The target is an N-acetyltransferase domain-containing protein from Actinomycetota.

Target sequence: MPLLVDPVIAPEQFSNTTQPTLRTDVIVLRPWTERDAAAIVAAYQEPAIQRWHVRAMTSAEALHWILDAHTSWSEGTAASWAVEVDGAMAGRMTLKLQPAFGGAVASYWTCRWASGRGIAPRGLIAATSWAFEAGFHRIELEHSTANPASCRVAAKAGFEAEGTRRSAMLHADGWHDMHVHARIAGGR

Starting nanobody, numbered sequentially along the chain: EVQLLESGGGEVQPGGSLRLSCAASGFTFSKSYMSWYRQAPGKQREWVSIISPGGRAFYAESVKGRFTISRDNAKNTLYLQMSSLRAEDTAVYYCARIERISGSSGSYKLEYYWGQGTLVTVKP

Structure prediction before any mutation:
Amino acid sequence: MPLLVDPVIAPEQFSNTTQPTLRTDVIVLRPWTERDAAAIVAAYQEPAIQRWHVRAMTSAEALHWILDAHTSWSEGTAASWAVEVDGAMAGRMTLKLQPAFGGAVASYWTCRWASGRGIAPRGLIAATSWAFEAGFHRIELEHSTANPASCRVAAKAGFEAEGTRRSAMLHADGWHDMHVHARIAGGR
Amino acid sequence: EVQLLESGGGEVQPGGSLRLSCAASGFTFSKSYMSWYRQAPGKQREWVSIISPGGRAFYAESVKGRFTISRDNAKNTLYLQMSSLRAEDTAVYYCARIERISGSSGSYKLEYYWGQGTLVTVKP
Repeated sequence: MPLLVDPVIAPEQFSNTTQPTLRTDVIVLRPWTERDAAAIVAAYQEPAIQRWHVRAMTSAEALHWILDAHTSWSEGTAASWAVEVDGAMAGRMTLKLQPAFGGAVASYWTCRWASGRGIAPRGLIAATSWAFEAGFHRIELEHSTANPASCRVAAKAGFEAEGTRRSAMLHADGWHDMHVHARIAGGR
Repeated sequence: EVQLLESGGGEVQPGGSLRLSCAASGFTFSKSYMSWYRQAPGKQREWVSIISPGGRAFYAESVKGRFTISRDNAKNTLYLQMSSLRAEDTAVYYCARIERISGSSGSYKLEYYWGQGTLVTVKP
């Protein structure tokens, strides 16, 4: 069955490439390494992260997750960065990629010790800039309506609100409505 | 049924080398994450190394630079090349298949399938 449009980005565009490090004045977005596993385990013990990302991890699961992140880069299905501040892992910035459609979905968290310092919006800006340069057209994010901090992060990173998905995501305390935000290449 | 059969263990002098093998069947080996664990007498089982389907690997700090995990997807076989062996490497070594079981809302857990183990003894 032939497609009427070509894929926006060939998934093999990322095969055999090194995931870039994205540097800003304040933060660095770098590929994950196995030395991050302990920090990942600790981050997923934080109640605030568990509340919105709805998981915990063992050390074995963190190592597996890091290997998955490297594999996903090579397959063009995700670009995931450790967000580093002053040499320490301070958060996660992940774009789940759909290269054939030119789309991506952002997901992120910030460690409590680094919260309130503008880490998340800076990371989101850096990752979306990379995605637009790579040829992605539309970057989405969604968050629980009960999470106004994420709404502010989206706004600070230049994302526009697009609506609310009713009862769309199950959290530990029940079903949550989800705000949807997006940024479009070229400023639309 | 998942089967994992380790071999290649034995006695070796300090500084020596051994190559462990794990013959796998009952699952799609080429799409699975594989791992080595070890258990010394009186101690908990500890992680040694993990390898992705595509061959990317991580190592426990205690074995980095001395052990190499590899896989042969055509033969459904996992390997552990051990060199510069030390007395503290004495343990039963277990091959493990790791399966990701997806849950709701992006959650998952890892389920492990274990071989019977092969004993490695590094003589003092």

Every structure and outcome here comes from computed predictions, not from measurement.

## Mutant 1: Ser105

Q: What does methionine in place of Ser105, in the binder's CDR3 loop, do?

A: It is predicted to be neutral. The starting design has no reliable docked position, and the longer side chain finds no lasting partner on the target. The start remains the parent sequence, on which further mutants are built.

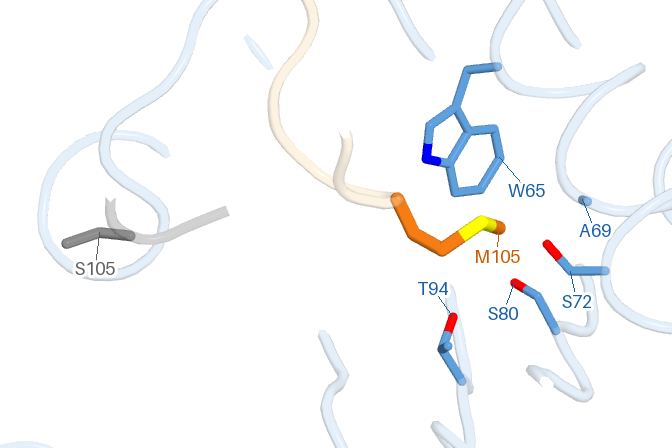
Methionine (orange) in place of Ser105 (gray), with the old binder overlaid on the new pose and target Trp65, Ala69 and Ser72 in blue. Throughout, dashed lines are the polar contacts of just the one model drawn; only those that persist from model to model count as bonds in the text.

## Mutant 2: Arg56

Q: How does histidine in place of Arg56, in CDR2, fare?

A: Predicted affinity is essentially unchanged. The ring rests against target Leu67, but that contact brings no clear gain, and the substitution is not kept.

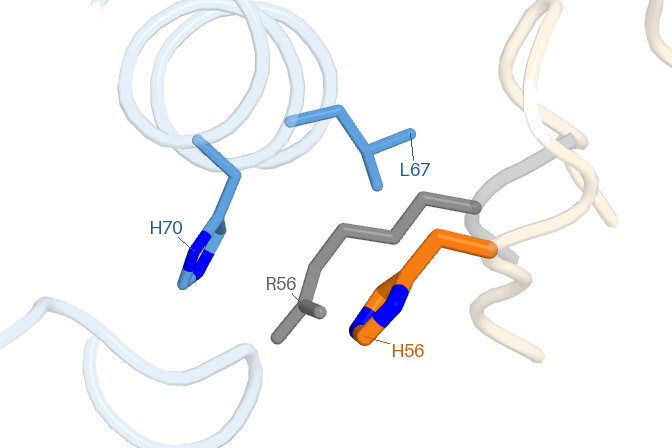
Histidine in place of Arg56, with target Leu67 and His70.

## Mutant 3: Tyr108 and Leu110

Q: What about glutamine in place of Tyr108 plus isoleucine in place of Leu110, both in CDR3?

A: The pair is inferior by the score and is dropped. Neither this mutant nor the parent sequence docks convincingly, so contacts cannot explain the difference.

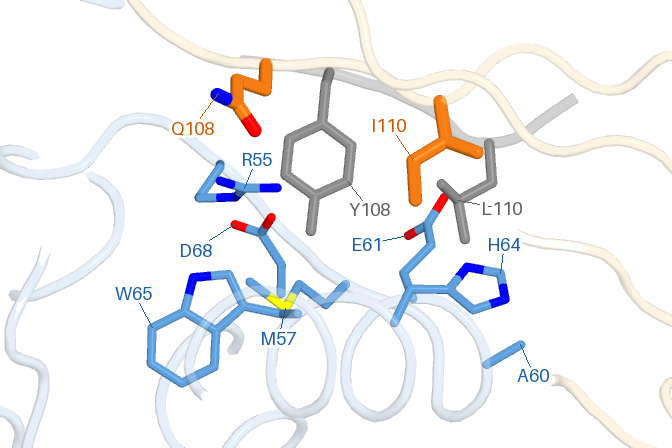
Glutamine and isoleucine in place of Tyr108 and Leu110, with target Glu61, His64 and Trp65.

## Mutant 4: Arg56

Q: What happens with leucine in place of Arg56?

A: Predicted affinity rises sharply, and this becomes the parent sequence. The binder now adopts a defined pose, with Leu56 against Leu67 and His70 on a target helix. Histidine also reached Leu67 without helping, which suggests that this patch prefers an aliphatic, nonpolar partner.

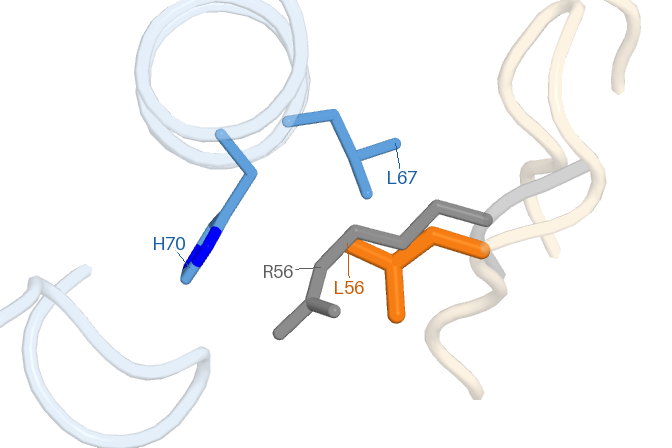
Leucine in place of Arg56, with target Leu67 and His70.

## Mutant 5: Phe58 and Tyr59

Q: How does CDR2 respond to lysine in place of Phe58 and asparagine in place of Tyr59?

A: The modelled interface deteriorates severely. Phe58 lay against target Glu34, Leu63, Ile66 and Leu67, while Tyr59 only grazed Glu34. The mutant has no dependable pose. Losing the phenyl ring from that largely hydrophobic patch is the likelier cause, though the substitutions are not separated here.

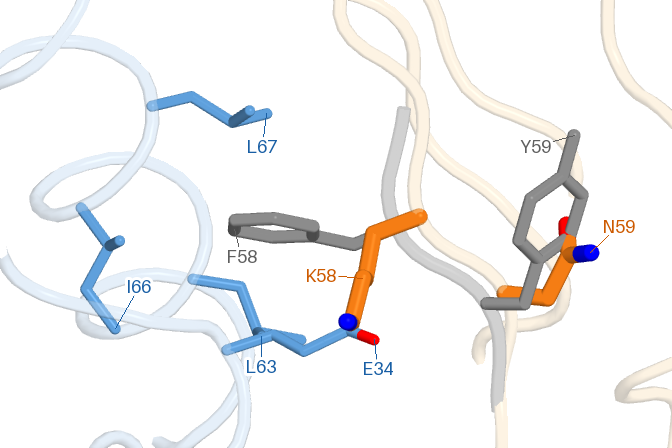
Lysine and asparagine in place of Phe58 and Tyr59, overlaid on the earlier pose, with target Glu34, Leu63, Ile66 and Leu67.

## Mutant 6: Tyr108

Q: What does glutamine in place of Tyr108 do on its own?

A: It is predicted to weaken binding. Tyrosine pressed against target His64 and Trp65, hydrogen bonding to His64 and to the Trp65 backbone. Glutamine merely brushes target Arg55 and Asp68. It can form hydrogen bonds too, but probably lacks the reach and flat surface this site needs.

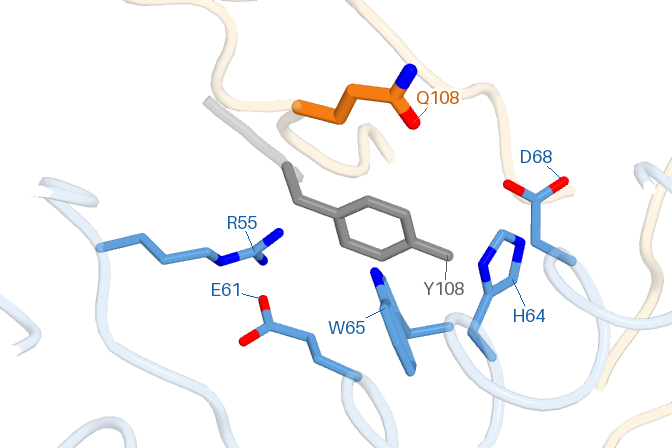
Glutamine in place of Tyr108, with target Arg55, His64, Trp65 and Asp68.

## Mutant 7: Tyr108

Q: And valine in place of Tyr108?

A: Predicted affinity falls steeply, and the binder no longer settles into a reliable position. Valine is short and has neither ring nor hydroxyl, so hydrophobicity alone seems unable to replace tyrosine's packing and hydrogen bonds. Tyr108 stays.

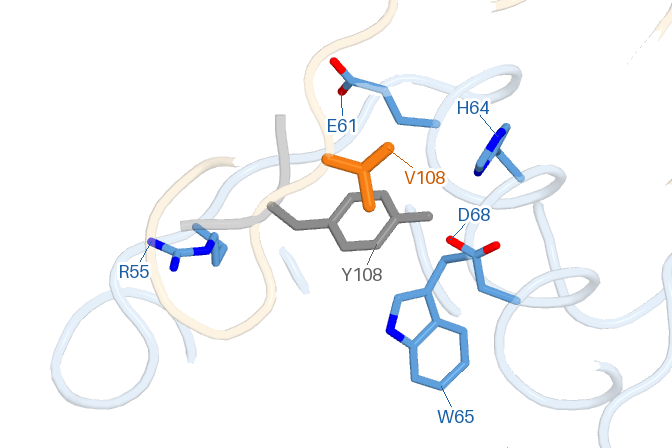
Valine in place of Tyr108, with target Glu61, His64 and Trp65.

## Mutant 8: Phe58

Q: What is the effect of tyrosine in place of Phe58?

A: It is predicted to be strongly deleterious, and the docking becomes uncertain. The only addition is a hydroxyl, which may be costly to accommodate near target Leu63, Ile66 and Leu67: a polar group shielded from water needs a new hydrogen-bond partner.

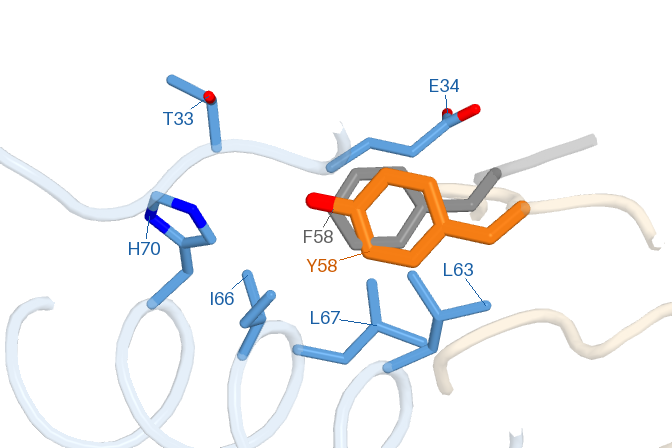
Tyrosine in place of Phe58, with target Glu34, Leu63, Ile66 and Leu67.

## Mutant 9: Phe58

Q: How does threonine in place of Phe58 compare?

A: This mutant is far inferior to the parent sequence by the score, and no trustworthy pose emerges. A small polar side chain presumably cannot cover the nonpolar surface that phenylalanine spans, so Phe58 is retained.

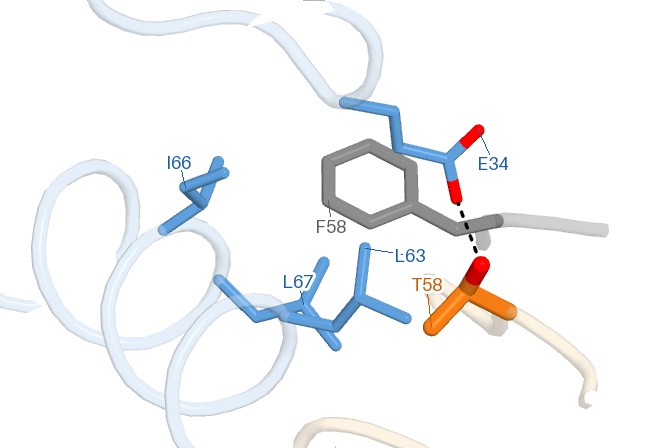
Threonine in place of Phe58, with target Glu34, Leu63, Ile66 and Leu67.

## Mutant 10: Ser52

Q: What follows from leucine in place of Ser52, in CDR2?

A: Binding is predicted to weaken greatly. Serine made only glancing contact with target Leu67 and Thr71, and with leucine the defined pose is lost. Light contact need not mean spare room, and this position may be too tight for a bulky residue.

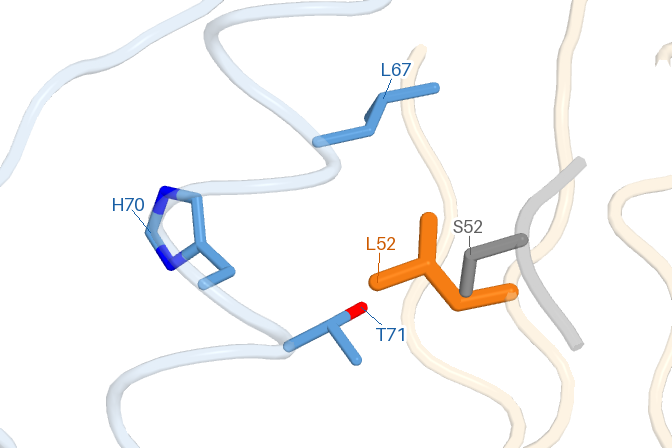
Leucine in place of Ser52, with target Leu67, His70 and Thr71.

## Mutant 11: Leu110

Q: What does asparagine in place of Leu110 change?

A: Predicted affinity falls. Leucine sat against target Glu61 and His64, whereas asparagine hydrogen bonds to His64. Binder Trp47 gains contact with target Ala60, but binder Tyr108 loses both its packing and its hydrogen bond with His64. The new bond seems to come at a valuable neighbour's expense.

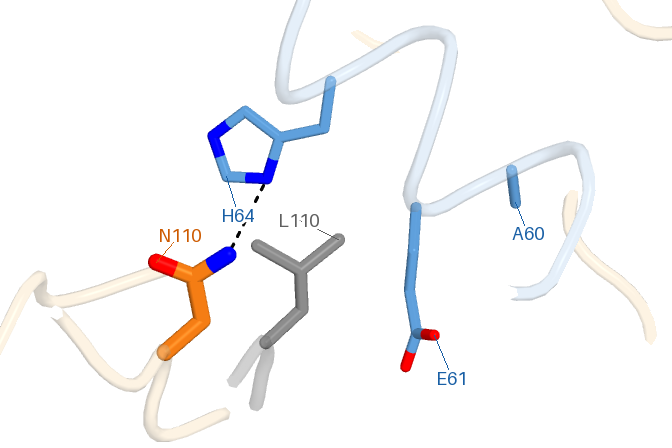
Asparagine in place of Leu110, with target Ala60, Glu61 and His64.

## Mutant 12: Leu56

Q: How about asparagine in place of Leu56?

A: The substitution is predicted to be deleterious. Asparagine only skims target Leu67 and gives up leucine's contact with His70. Since the side chains are similar in shape, leucine's nonpolar character probably matters here. The parent sequence is still mutant 4.

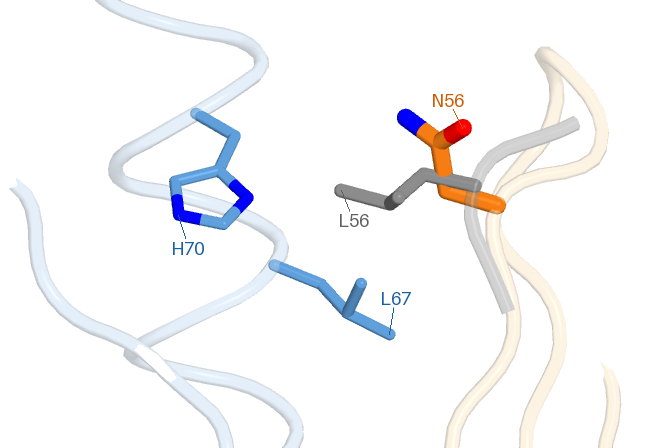
Asparagine in place of Leu56, with target Leu67 and His70.

## Mutant 13: Tyr112

Q: What comes of phenylalanine in place of Tyr112, in CDR3?

A: The modelled interface improves, and the substitution joins Leu56 in the parent sequence. Either ring makes only marginal contact with target Ala60, so the contacts do not explain why removing the hydroxyl helps.

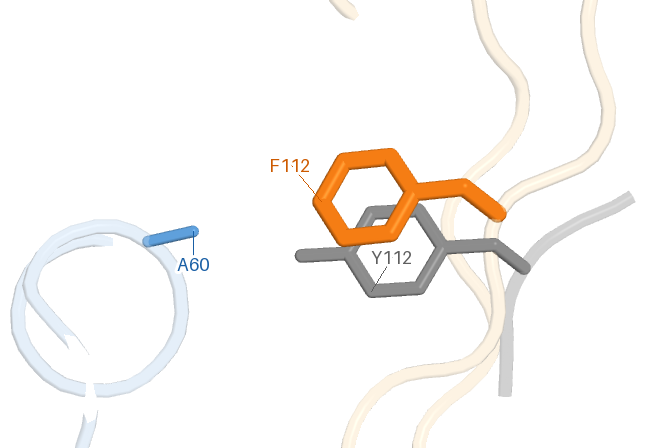
Phenylalanine in place of Tyr112, with target Ala60.

## Mutant 14: Phe58

Q: With Phe112 present, what does tyrosine in place of Phe58 do?

A: Predicted affinity again falls sharply. Phenylalanine was nestled against target Glu34, Ile66 and Leu67, while the tyrosine mutant cannot be placed with confidence. The hydroxyl appears unwelcome in this background too.

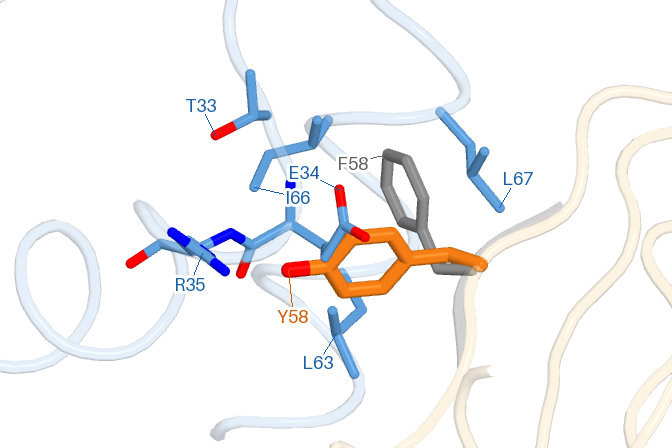
Tyrosine in place of Phe58, overlaid on the earlier pose, with target Glu34, Ile66 and Leu67.

## Mutant 15: Ser52 and Gly54

Q: How do glycine in place of Ser52 and isoleucine in place of Gly54 fare together in CDR2?

A: They are predicted to strengthen binding, and both enter the parent sequence. Gly54 had no consistent contact, but Ile54 lies against target His70 and Thr71. Gly52 still grazes target Leu67 and no longer reaches Thr71. The added packing is a plausible cause, perhaps with glycine giving the loop room, but neither substitution is tested alone.

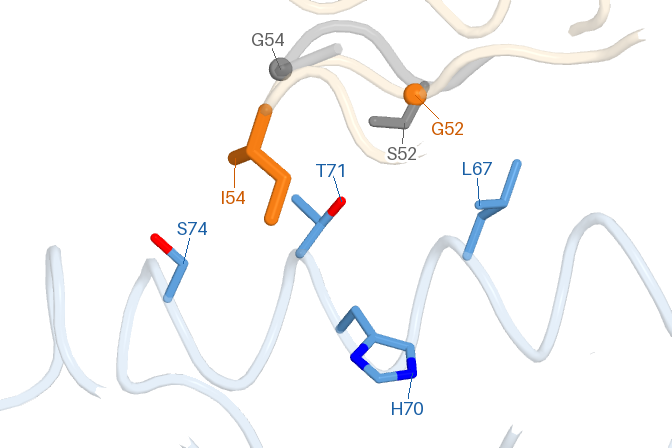
Glycine and isoleucine in place of Ser52 and Gly54, with target Leu67, His70, Thr71 and Ser74.

## Mutant 16: Ile98

Q: What happens with phenylalanine in place of Ile98, in CDR3?

A: The modelled interface deteriorates greatly. Both side chains contact target His64, but binder Ile54 loses its packing against target His70, and the backbone of binder Gly106 loses its hydrogen bond to target Arg55. The larger ring may nudge the binder out of position, disturbing both loops.

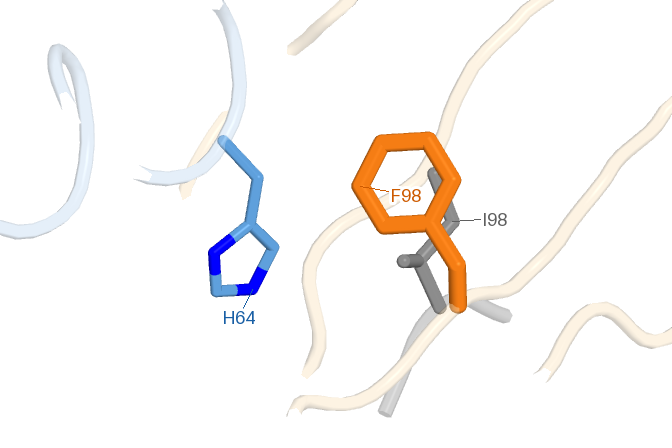
Phenylalanine in place of Ile98, with target His64.

## Mutant 17: Phe58 and Phe112

Q: What about tyrosine in place of Phe58 combined with tryptophan in place of Phe112?

A: The combination is inferior by the score and is not kept. This time Tyr58 preserves the contacts with target Glu34, Ile66 and Leu67, so tyrosine can fit, while Trp112 lightly touches target Ala60 and Glu61. Elsewhere, hydrogen bonds vanish between the binder's Gly106 backbone and target Arg55, and between binder Tyr108 and the target's Trp65 backbone. Binder Leu110 also parts from target Ala60. These losses cannot be assigned to either substitution alone.

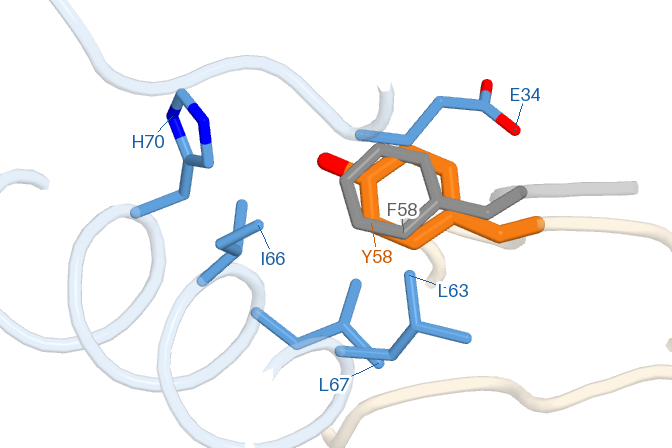
Tyrosine in place of Phe58, with target Glu34, Leu63, Ile66 and Leu67.

## What this target wants

The best design overall is mutant 15, which carries Gly52, Ile54, Leu56 and Phe112. It is far superior to the start by the score, and its interface is confidently predicted.

Final sequence: EVQLLESGGGEVQPGGSLRLSCAASGFTFSKSYMSWYRQAPGKQREWVSIIGPIGLAFYAESVKGRFTISRDNAKNTLYLQMSSLRAEDTAVYYCARIERISGSSGSYKLEFYWGQGTLVTVKP

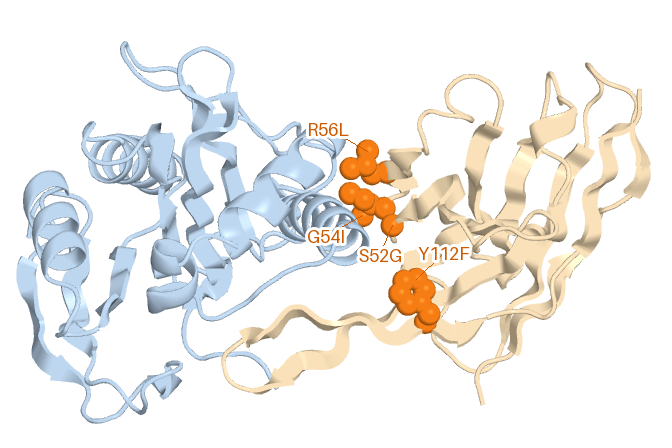
The final complex, with the target pale blue, the binder pale orange and side chains that differ from the start as orange spheres.

The predictions favor nonpolar coverage of the target helix around Leu67. On the binder, that means leucine at 56, the clearest single gain, and phenylalanine at 58, supported by Ile50 and framework Trp47. Isoleucine at 54, introduced alongside glycine at 52, extends the coverage over target His70 and Thr71.

Around target His64, they favor tyrosine at binder position 108, which supplies both aromatic packing and hydrogen bonds, together with aliphatic Ile98 and Leu110. Phenylalanine is preferred to tyrosine at 112 for reasons that remain unclear. In the model, binder Tyr33 also hydrogen bonds to target Asp68 and Thr71, and binder Lys64 forms a salt bridge with target Glu34, though neither position is varied.

The predictions argue against polar side chains at binder positions 56, 58 and 110, extra bulk at 52 and 98, and removing the ring at 108. They also favor judging a substitution by the whole interface, since a residue can keep or gain a contact while others lose theirs.